Minibinder design against an Actinomycetota sugar acetyltransferase

The target was a sugar acetyltransferase from Actinomycetota, or possibly one domain of it. Its site consisted mostly of loops bearing hydrophobic side chains, along with several polar and charged residues.

Target sequence: MSSFFAFIRPLVGGIVRTTSEMFTRLAVIGPKDIRAKRFGEFGSGSSISWPTGSGFGEKWIWIGEDVLIAAHVTLSAGMGPGQEMLTNPVVRIGDRCLIGRGTSIIGHLTIEIGDDVFTGMNVYITDQNHGYEELDVPIGKQLPNEEAVEIGKGSWIGSGAIILPGSKIGDHVVVGANSVVTGEIPSYSVAVGSPAKVIRQYDGNSWELLKKKNPNL

Starting binder, 90 residues: MTLEELKEEMKELIEGDLSRKEAFDLMKAAALGDYEELIEVLKDVVKEHKGSVDGDIFKKLLDLVENGEVTLDEVYDAVMFYGDVAYMKH

The predicted pose of the binder on its target:
Amino acid sequence: MSSFFAFIRPLVGGIVRTTSEMFTRLAVIGPKDIRAKRFGEFGSGSSISWPTGSGFGEKWIWIGEDVLIAAHVTLSAGMGPGQEMLTNPVVRIGDRCLIGRGTSIIGHLTIEIGDDVFTGMNVYITDQNHGYEELDVPIGKQLPNEEAVEIGKGSWIGSGAIILPGSKIGDHVVVGANSVVTGEIPSYSVAVGSPAKVIRQYDGNSWELLKKKNPNL
Amino acid sequence: MTLEELKEEMKELIEGDLSRKEAFDLMKAAALGDYEELIEVLKDVVKEHKGSVDGDIFKKLLDLVENGEVTLDEVYDAVMFYGDVAYMKH
Repeated sequence: MSSFFAFIRPLVGGIVRTTSEMFTRLAVIGPKDIRAKRFGEFGSGSSISWPTGSGFGEKWIWIGEDVLIAAHVTLSAGMGPGQEMLTNPVVRIGDRCLIGRGTSIIGHLTIEIGDDVFTGMNVYITDQNHGYEELDVPIGKQLPNEEAVEIGKGSWIGSGAIILPGSKIGDHVVVGANSVVTGEIPSYSVAVGSPAKVIRQYDGNSWELLKKKNPNL
Repeated sequence: MTLEELKEEMKELIEGDLSRKEAFDLMKAAALGDYEELIEVLKDVVKEHKGSVDGDIFKKLLDLVENGEVTLDEVYDAVMFYGDVAYMKH
């Protein structure tokens, strides 16, 4: 029994892996899929890879044309399923974007992602923070603050980056992997760190390396 | 050569030769489970970048794919990692 199982397990494993890859292809959600019709907009040529993340609020989420949403991406609008939102769309993803595997885009007010934006894996984008100023109230019970997020066209958001409420990322920006963005990053920049700082910027002629201030001099 | 060794080679790049479209097409084929398309796109990338460091890197990735040494998820992650460590041309 044990010897027979050990003998066949590599074959069974190979069949399972091959079959799983086929099911992944068959399970892709395209514009004509009934699940795609849950979205406020789901453009032609766009796809959501299976399995999906655990998102909700699709009627408040607009997906442009030729967008690839990779597997395990969570797209959410609101605090829970069935919430009526005051903004529409709450989340907008422009044309020809790639939203990387495991990324979460969690909107409550407005998250706008321009055309031709790529995110890396496991990026986190949100427009809501908890309040913290009431000293006698647990942070999780304080009223949330919401500030719109914008990511300009042609930008690349590195894997593991965190895009926080009020972030305004310009066009053609590179956000380094594992960076935390909390404010404005001008167009045609490279920004890295936590919090992210611009380290390169196009000046109209060339990409200039920006000099960092040294706080310990 | 292993995938981890290939990723170490990618770290040596400051500016990558792959276009956003080439990276998109590779990641799309991998993410959709389209193995035949992935191989076809990889071959095109290797041909287009023949003679460059990037072409050599993606030739090695193609070899790993054709030999069954990597999963589609690993290919997707490798192309994404390339994009994270090198500024790609438009």

All structures and outcomes here were computed rather than measured, and real binding may differ.

At the start, binder helix 2 laid F24 and M27 against target L98 and F118. On binder helix 5, D77 formed a salt bridge with target R101, while M80 and D84 met target W156.

1. As a result of F24I and K28M, predicted affinity fell sharply. Binder F24 had rested on target L68, L98 and F118, and binder K28 on L68. The variant could not be placed reliably. Isoleucine may have covered this hydrophobic patch less well than the ring, though neither change was tested alone.

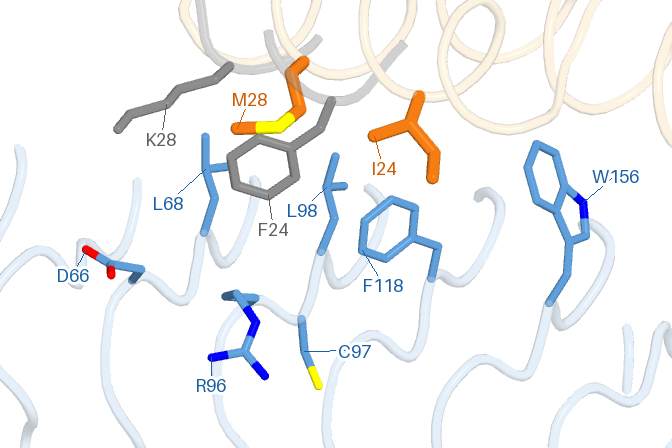
F24I and K28M near target L68, L98 and F118, with old side chains gray, new ones orange and target residues blue. The close-ups each come from a single predicted structure, whose polar contacts are dashed; some don't hold up in repeat predictions, and the text doesn't count them.

2. For L32V with D84S, the predicted call was worse. Binder L32 had touched target V28, and binder D84 had hydrogen-bonded to target W156 and S159. Both replacements were shorter and may have fallen out of reach, but the modelled complex was too uncertain to show this.

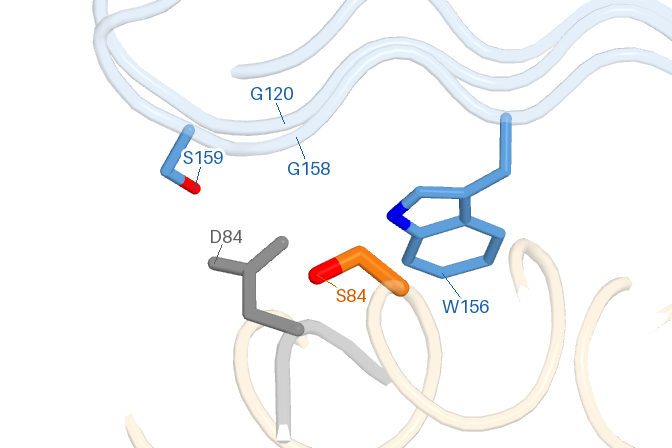
D84S, overlaid on the starting design's pose, beside target W156 and S159.

3. According to the prediction, the Y35R variant bound better than the start, and it became the current lead. On binder helix 3, tyrosine had lacked a consistent partner, whereas arginine formed a salt bridge with target E21, the likely source of the gain. Other contacts shifted too, including a new hydrogen bond from the binder's A31 backbone to target S49.

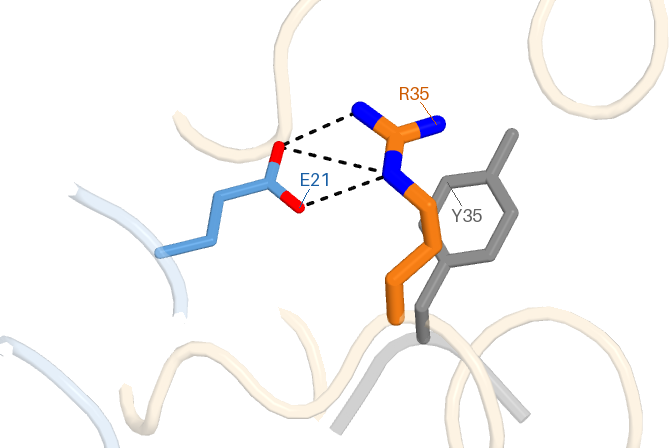
Y35R beside target E21.

4. With M27V and D34Y, predicted affinity was maintained, and the lead stood. Valine kept methionine's contact with target L98, suggesting that length was unnecessary there. In the binder loop, tyrosine lay against target R25 without aspartate's salt bridge, a loss perhaps offset by a new hydrogen bond to R25 from the binder's G33 backbone.

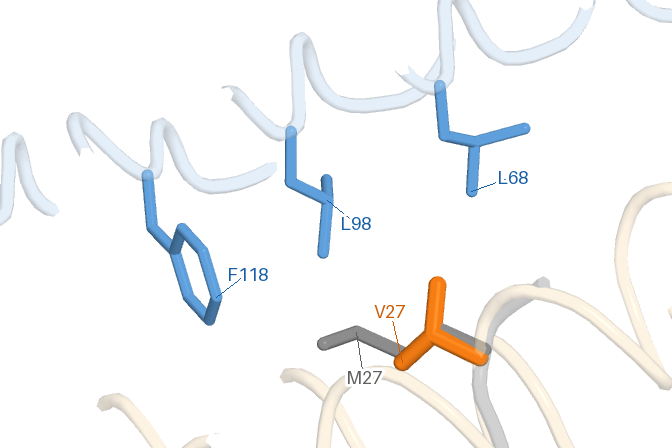
M27V near target L68, L98 and F118.

5. After M80E, computed affinity held, and the change was not kept. On binder helix 5, glutamate still touched target G120 and M121, but traded contact with target W156 for a hydrogen bond to S159. The polar gain may have balanced the lost packing.

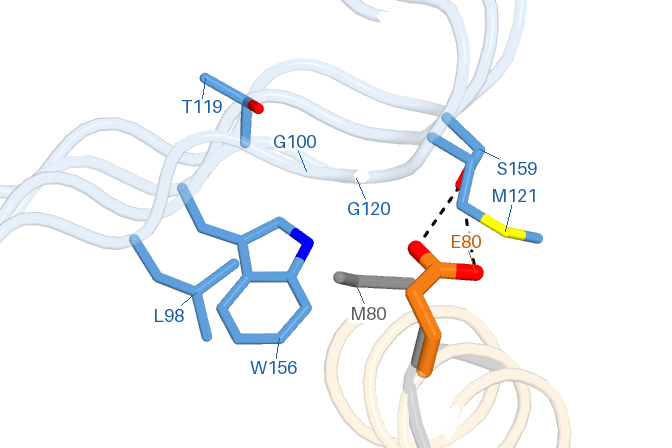
M80E among target G120, M121, W156 and S159.

6. For K28V with D84Q, the modelled call was far worse. Binder K28 had leaned on target L68, and binder D84 had hydrogen-bonded to target W156 and S159. No dependable arrangement emerged for the variant. The longer, neutral glutamine may have disrupted those bonds, although losing K28 could also have mattered.

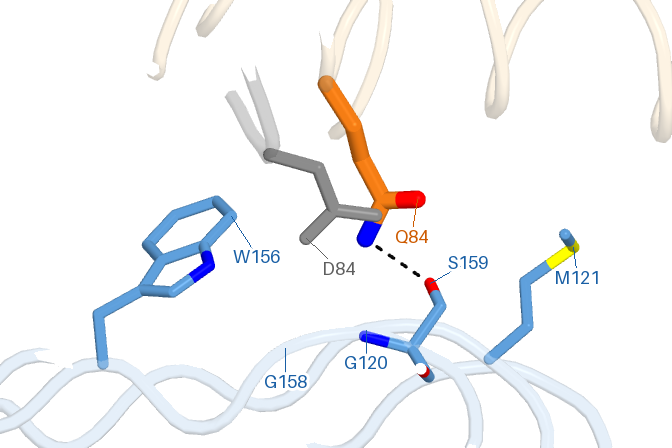
D84Q near target W156, G158 and S159.

7. The variant with Y76N and H90V was predicted to bind about as well as the current lead, which stayed. Binder Y76 had covered target A70, R101 and M121, while asparagine only grazed R101. At the binder's C-terminus, valine settled against target V190 and W207, where histidine had made little contact. The two effects may have cancelled.

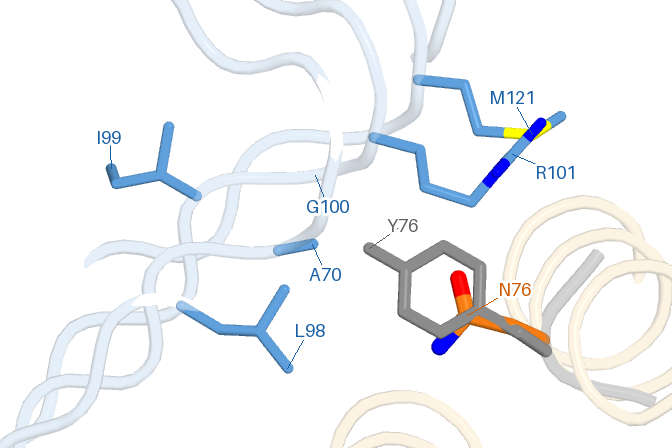
Y76N near target A70, R101 and M121.

8. With Y76F and Y87A, predicted affinity improved greatly, giving a new lead. On binder helix 5, phenylalanine kept the contacts with target A70, R101 and M121 but lacked the hydrogen bond to R101's backbone. Alanine retained target W156 and added V174. Removing bulk at binder position 87 may have let the helix sit closer, though this round did not separate the changes.

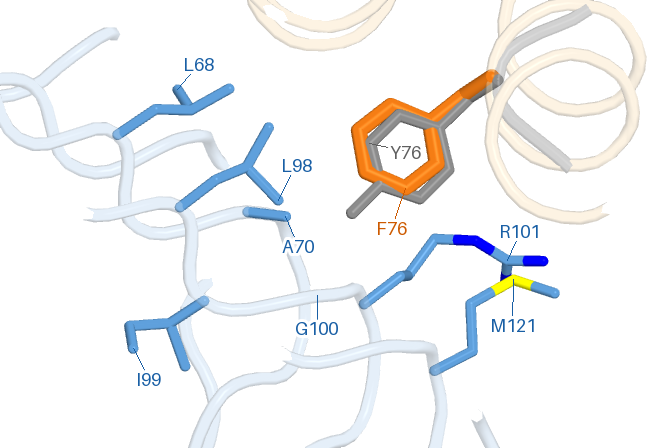
Y76F among target A70, R101 and M121.

9. As a result of A23I and M27A, predicted affinity increased, and both were carried forward. On binder helix 2, I23 reached target F118 and W156, where alanine had made no lasting contact. Binder A27 merely brushed target L68 and L98, giving up methionine's hold on L98 and F118. Together they shifted hydrophobic bulk toward the target's aromatic rings, plausibly a better fit.

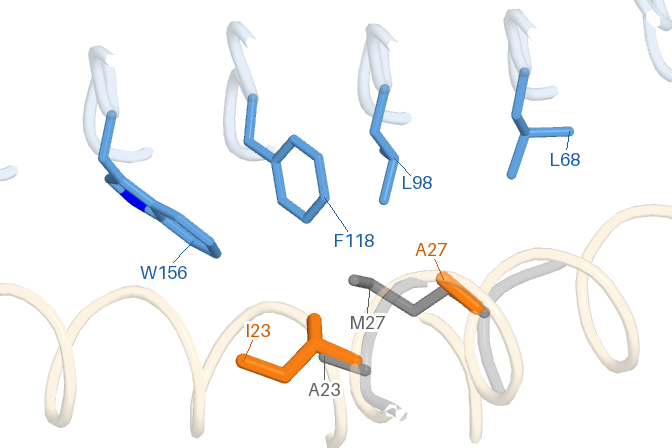
A23I and M27A near target L68, L98, F118 and W156.

10. For R20L with M80E, the computed call was far worse. Binder R20 had hydrogen-bonded to the backbones of target D116 and G154; leucine could not, and touched target W156 instead. Binder E80 lost methionine's contacts with target L98 and W156. Since M80E was neutral in round 5, R20L was the likelier cause, although the lead had changed since then.

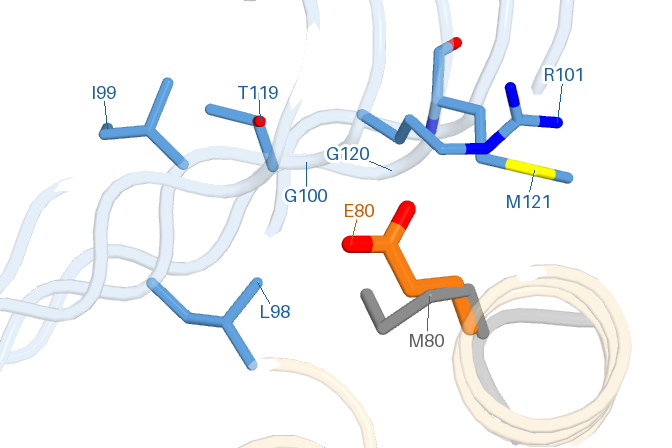
M80E near target L98, G120 and M121.

11. According to the prediction, the F76Y variant bound much like the current lead, so F76 stayed. Tyrosine restored the hydrogen bond to the target's R101 backbone, and both rings touched target A70 and R101. The hydroxyl thus seemed dispensable, pointing to Y87A as the main contributor in round 8.

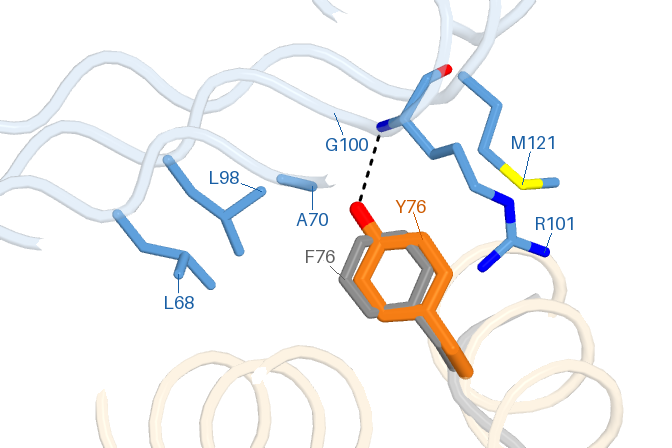
F76Y beside target A70, G100, R101 and M121.

12. With R35N and F76W, expected affinity worsened. The short, neutral asparagine lost the salt bridge to target E21. Tryptophan kept target A70 but lay against L68 and L98 in place of G100 and R101, while binder K28 and A31 lost target L68. The larger ring may have crowded helix 2, but either change could have contributed.

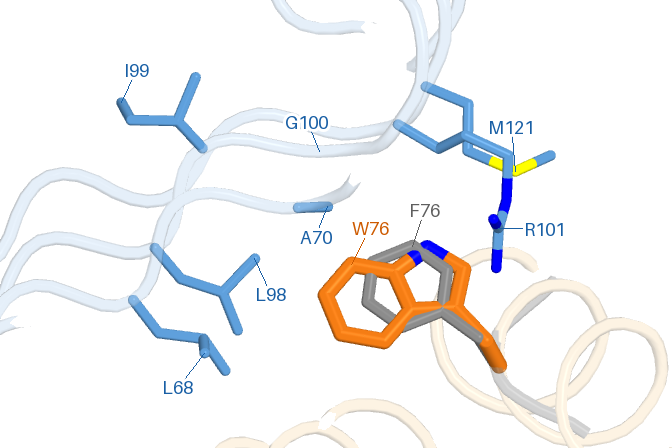
F76W among target L68, A70, L98 and R101.

13. As a result of L72I and A87L, modelled affinity decreased. Both helix 5 positions kept their partners, target E21 for binder I72 and target W156 and V174 for binder L87, so direct contacts did not explain the drop. Elsewhere, binder L32 lost target S47 and S49, and binder M80 lost target W156, hinting that added bulk or altered branching had shifted the binder.

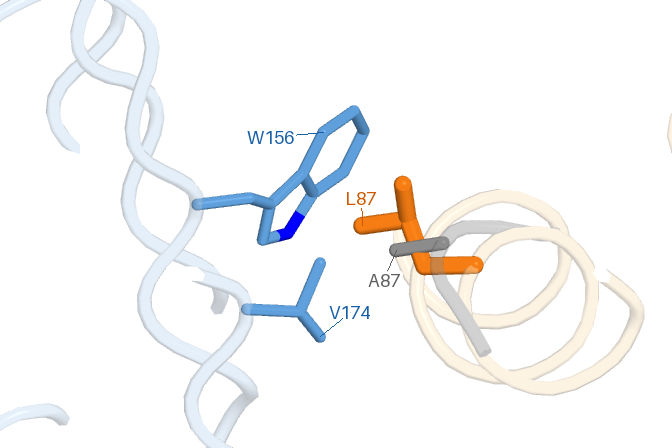
A87L beside target W156 and V174.

14. For D34Y with R35K, the predicted call was no real difference, and neither was adopted. Tyrosine stayed against target R25 without a salt bridge, and lysine did not hold target E21 as arginine had. Neither bridge appeared essential in this lead, so the gain in round 3 may have owed something to removing tyrosine or simply adding positive charge.

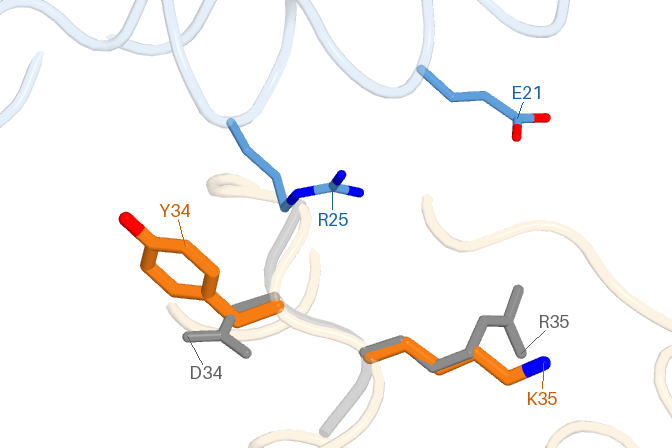
D34Y and R35K near target E21 and R25.

15. The variant with L32F and L72R was predicted to bind far worse than the current lead. Phenylalanine kept leucine's contacts with target V28, S47, S49 and L68. Binder L72 had rested on target E21, whereas arginine brought a positive charge close to target R25. Binder D34 also stopped packing against R25, and binder R35 lost its salt bridge. Repulsion was a plausible cause, though the bulkier F32 may have shared the blame.

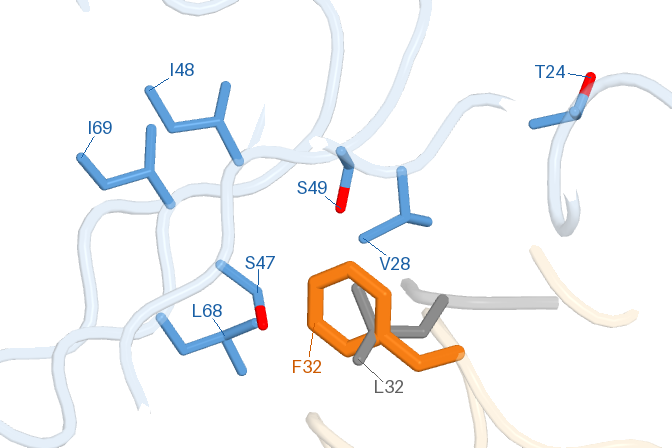
L32F among target V28, S47, S49 and L68.

16. With D34Y alone, predicted affinity was maintained, and the lead was unchanged. As in round 4, tyrosine lay against target R25, the salt bridge disappeared, and the binder's G33 backbone gained a hydrogen bond to that arginine. The exchange appeared roughly even.

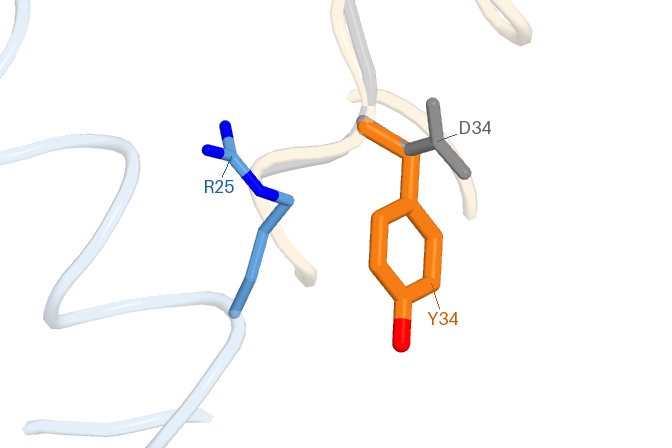
D34Y beside target R25.

The best design was the lead from round 9, carrying A23I, M27A, Y35R, Y76F and Y87A. It was predicted to bind far better than the start, with a confidently modelled interface.

Final sequence: MTLEELKEEMKELIEGDLSRKEIFDLAKAAALGDREELIEVLKDVVKEHKGSVDGDIFKKLLDLVENGEVTLDEVFDAVMFYGDVAAMKH

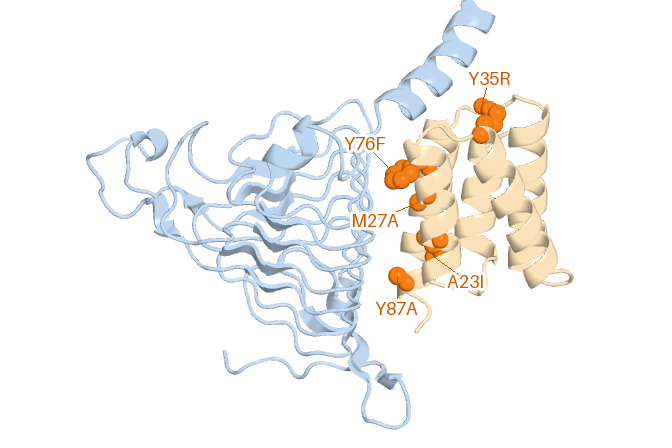
The final complex, with the target pale blue, the binder pale orange and side chains that differ from the start as orange spheres.

The predictions favored two binder helices with closely fitted hydrophobic faces. On helix 2, that meant I23 paired with a small A27, an aromatic F24 over target L68, L98 and F118, and leucine at 32 against target V28. On helix 5, it meant phenylalanine or tyrosine at 76 and a small residue at 87 facing target W156 and V174. Polar support came from binder R20 on the target backbone, binder D84 on target W156 and S159, and binder D73 and D77, never varied, on target R101.

Binder position 35 accepted arginine or lysine, 34 tolerated tyrosine, and 80 tolerated glutamate in an earlier lead. The warnings all came from paired changes and were therefore less certain. The predictions argued against replacing binder R20, F24, K28, L32 or D84, against tryptophan at 76 or bulk at 87, and against a positive charge at 72 beside target R25.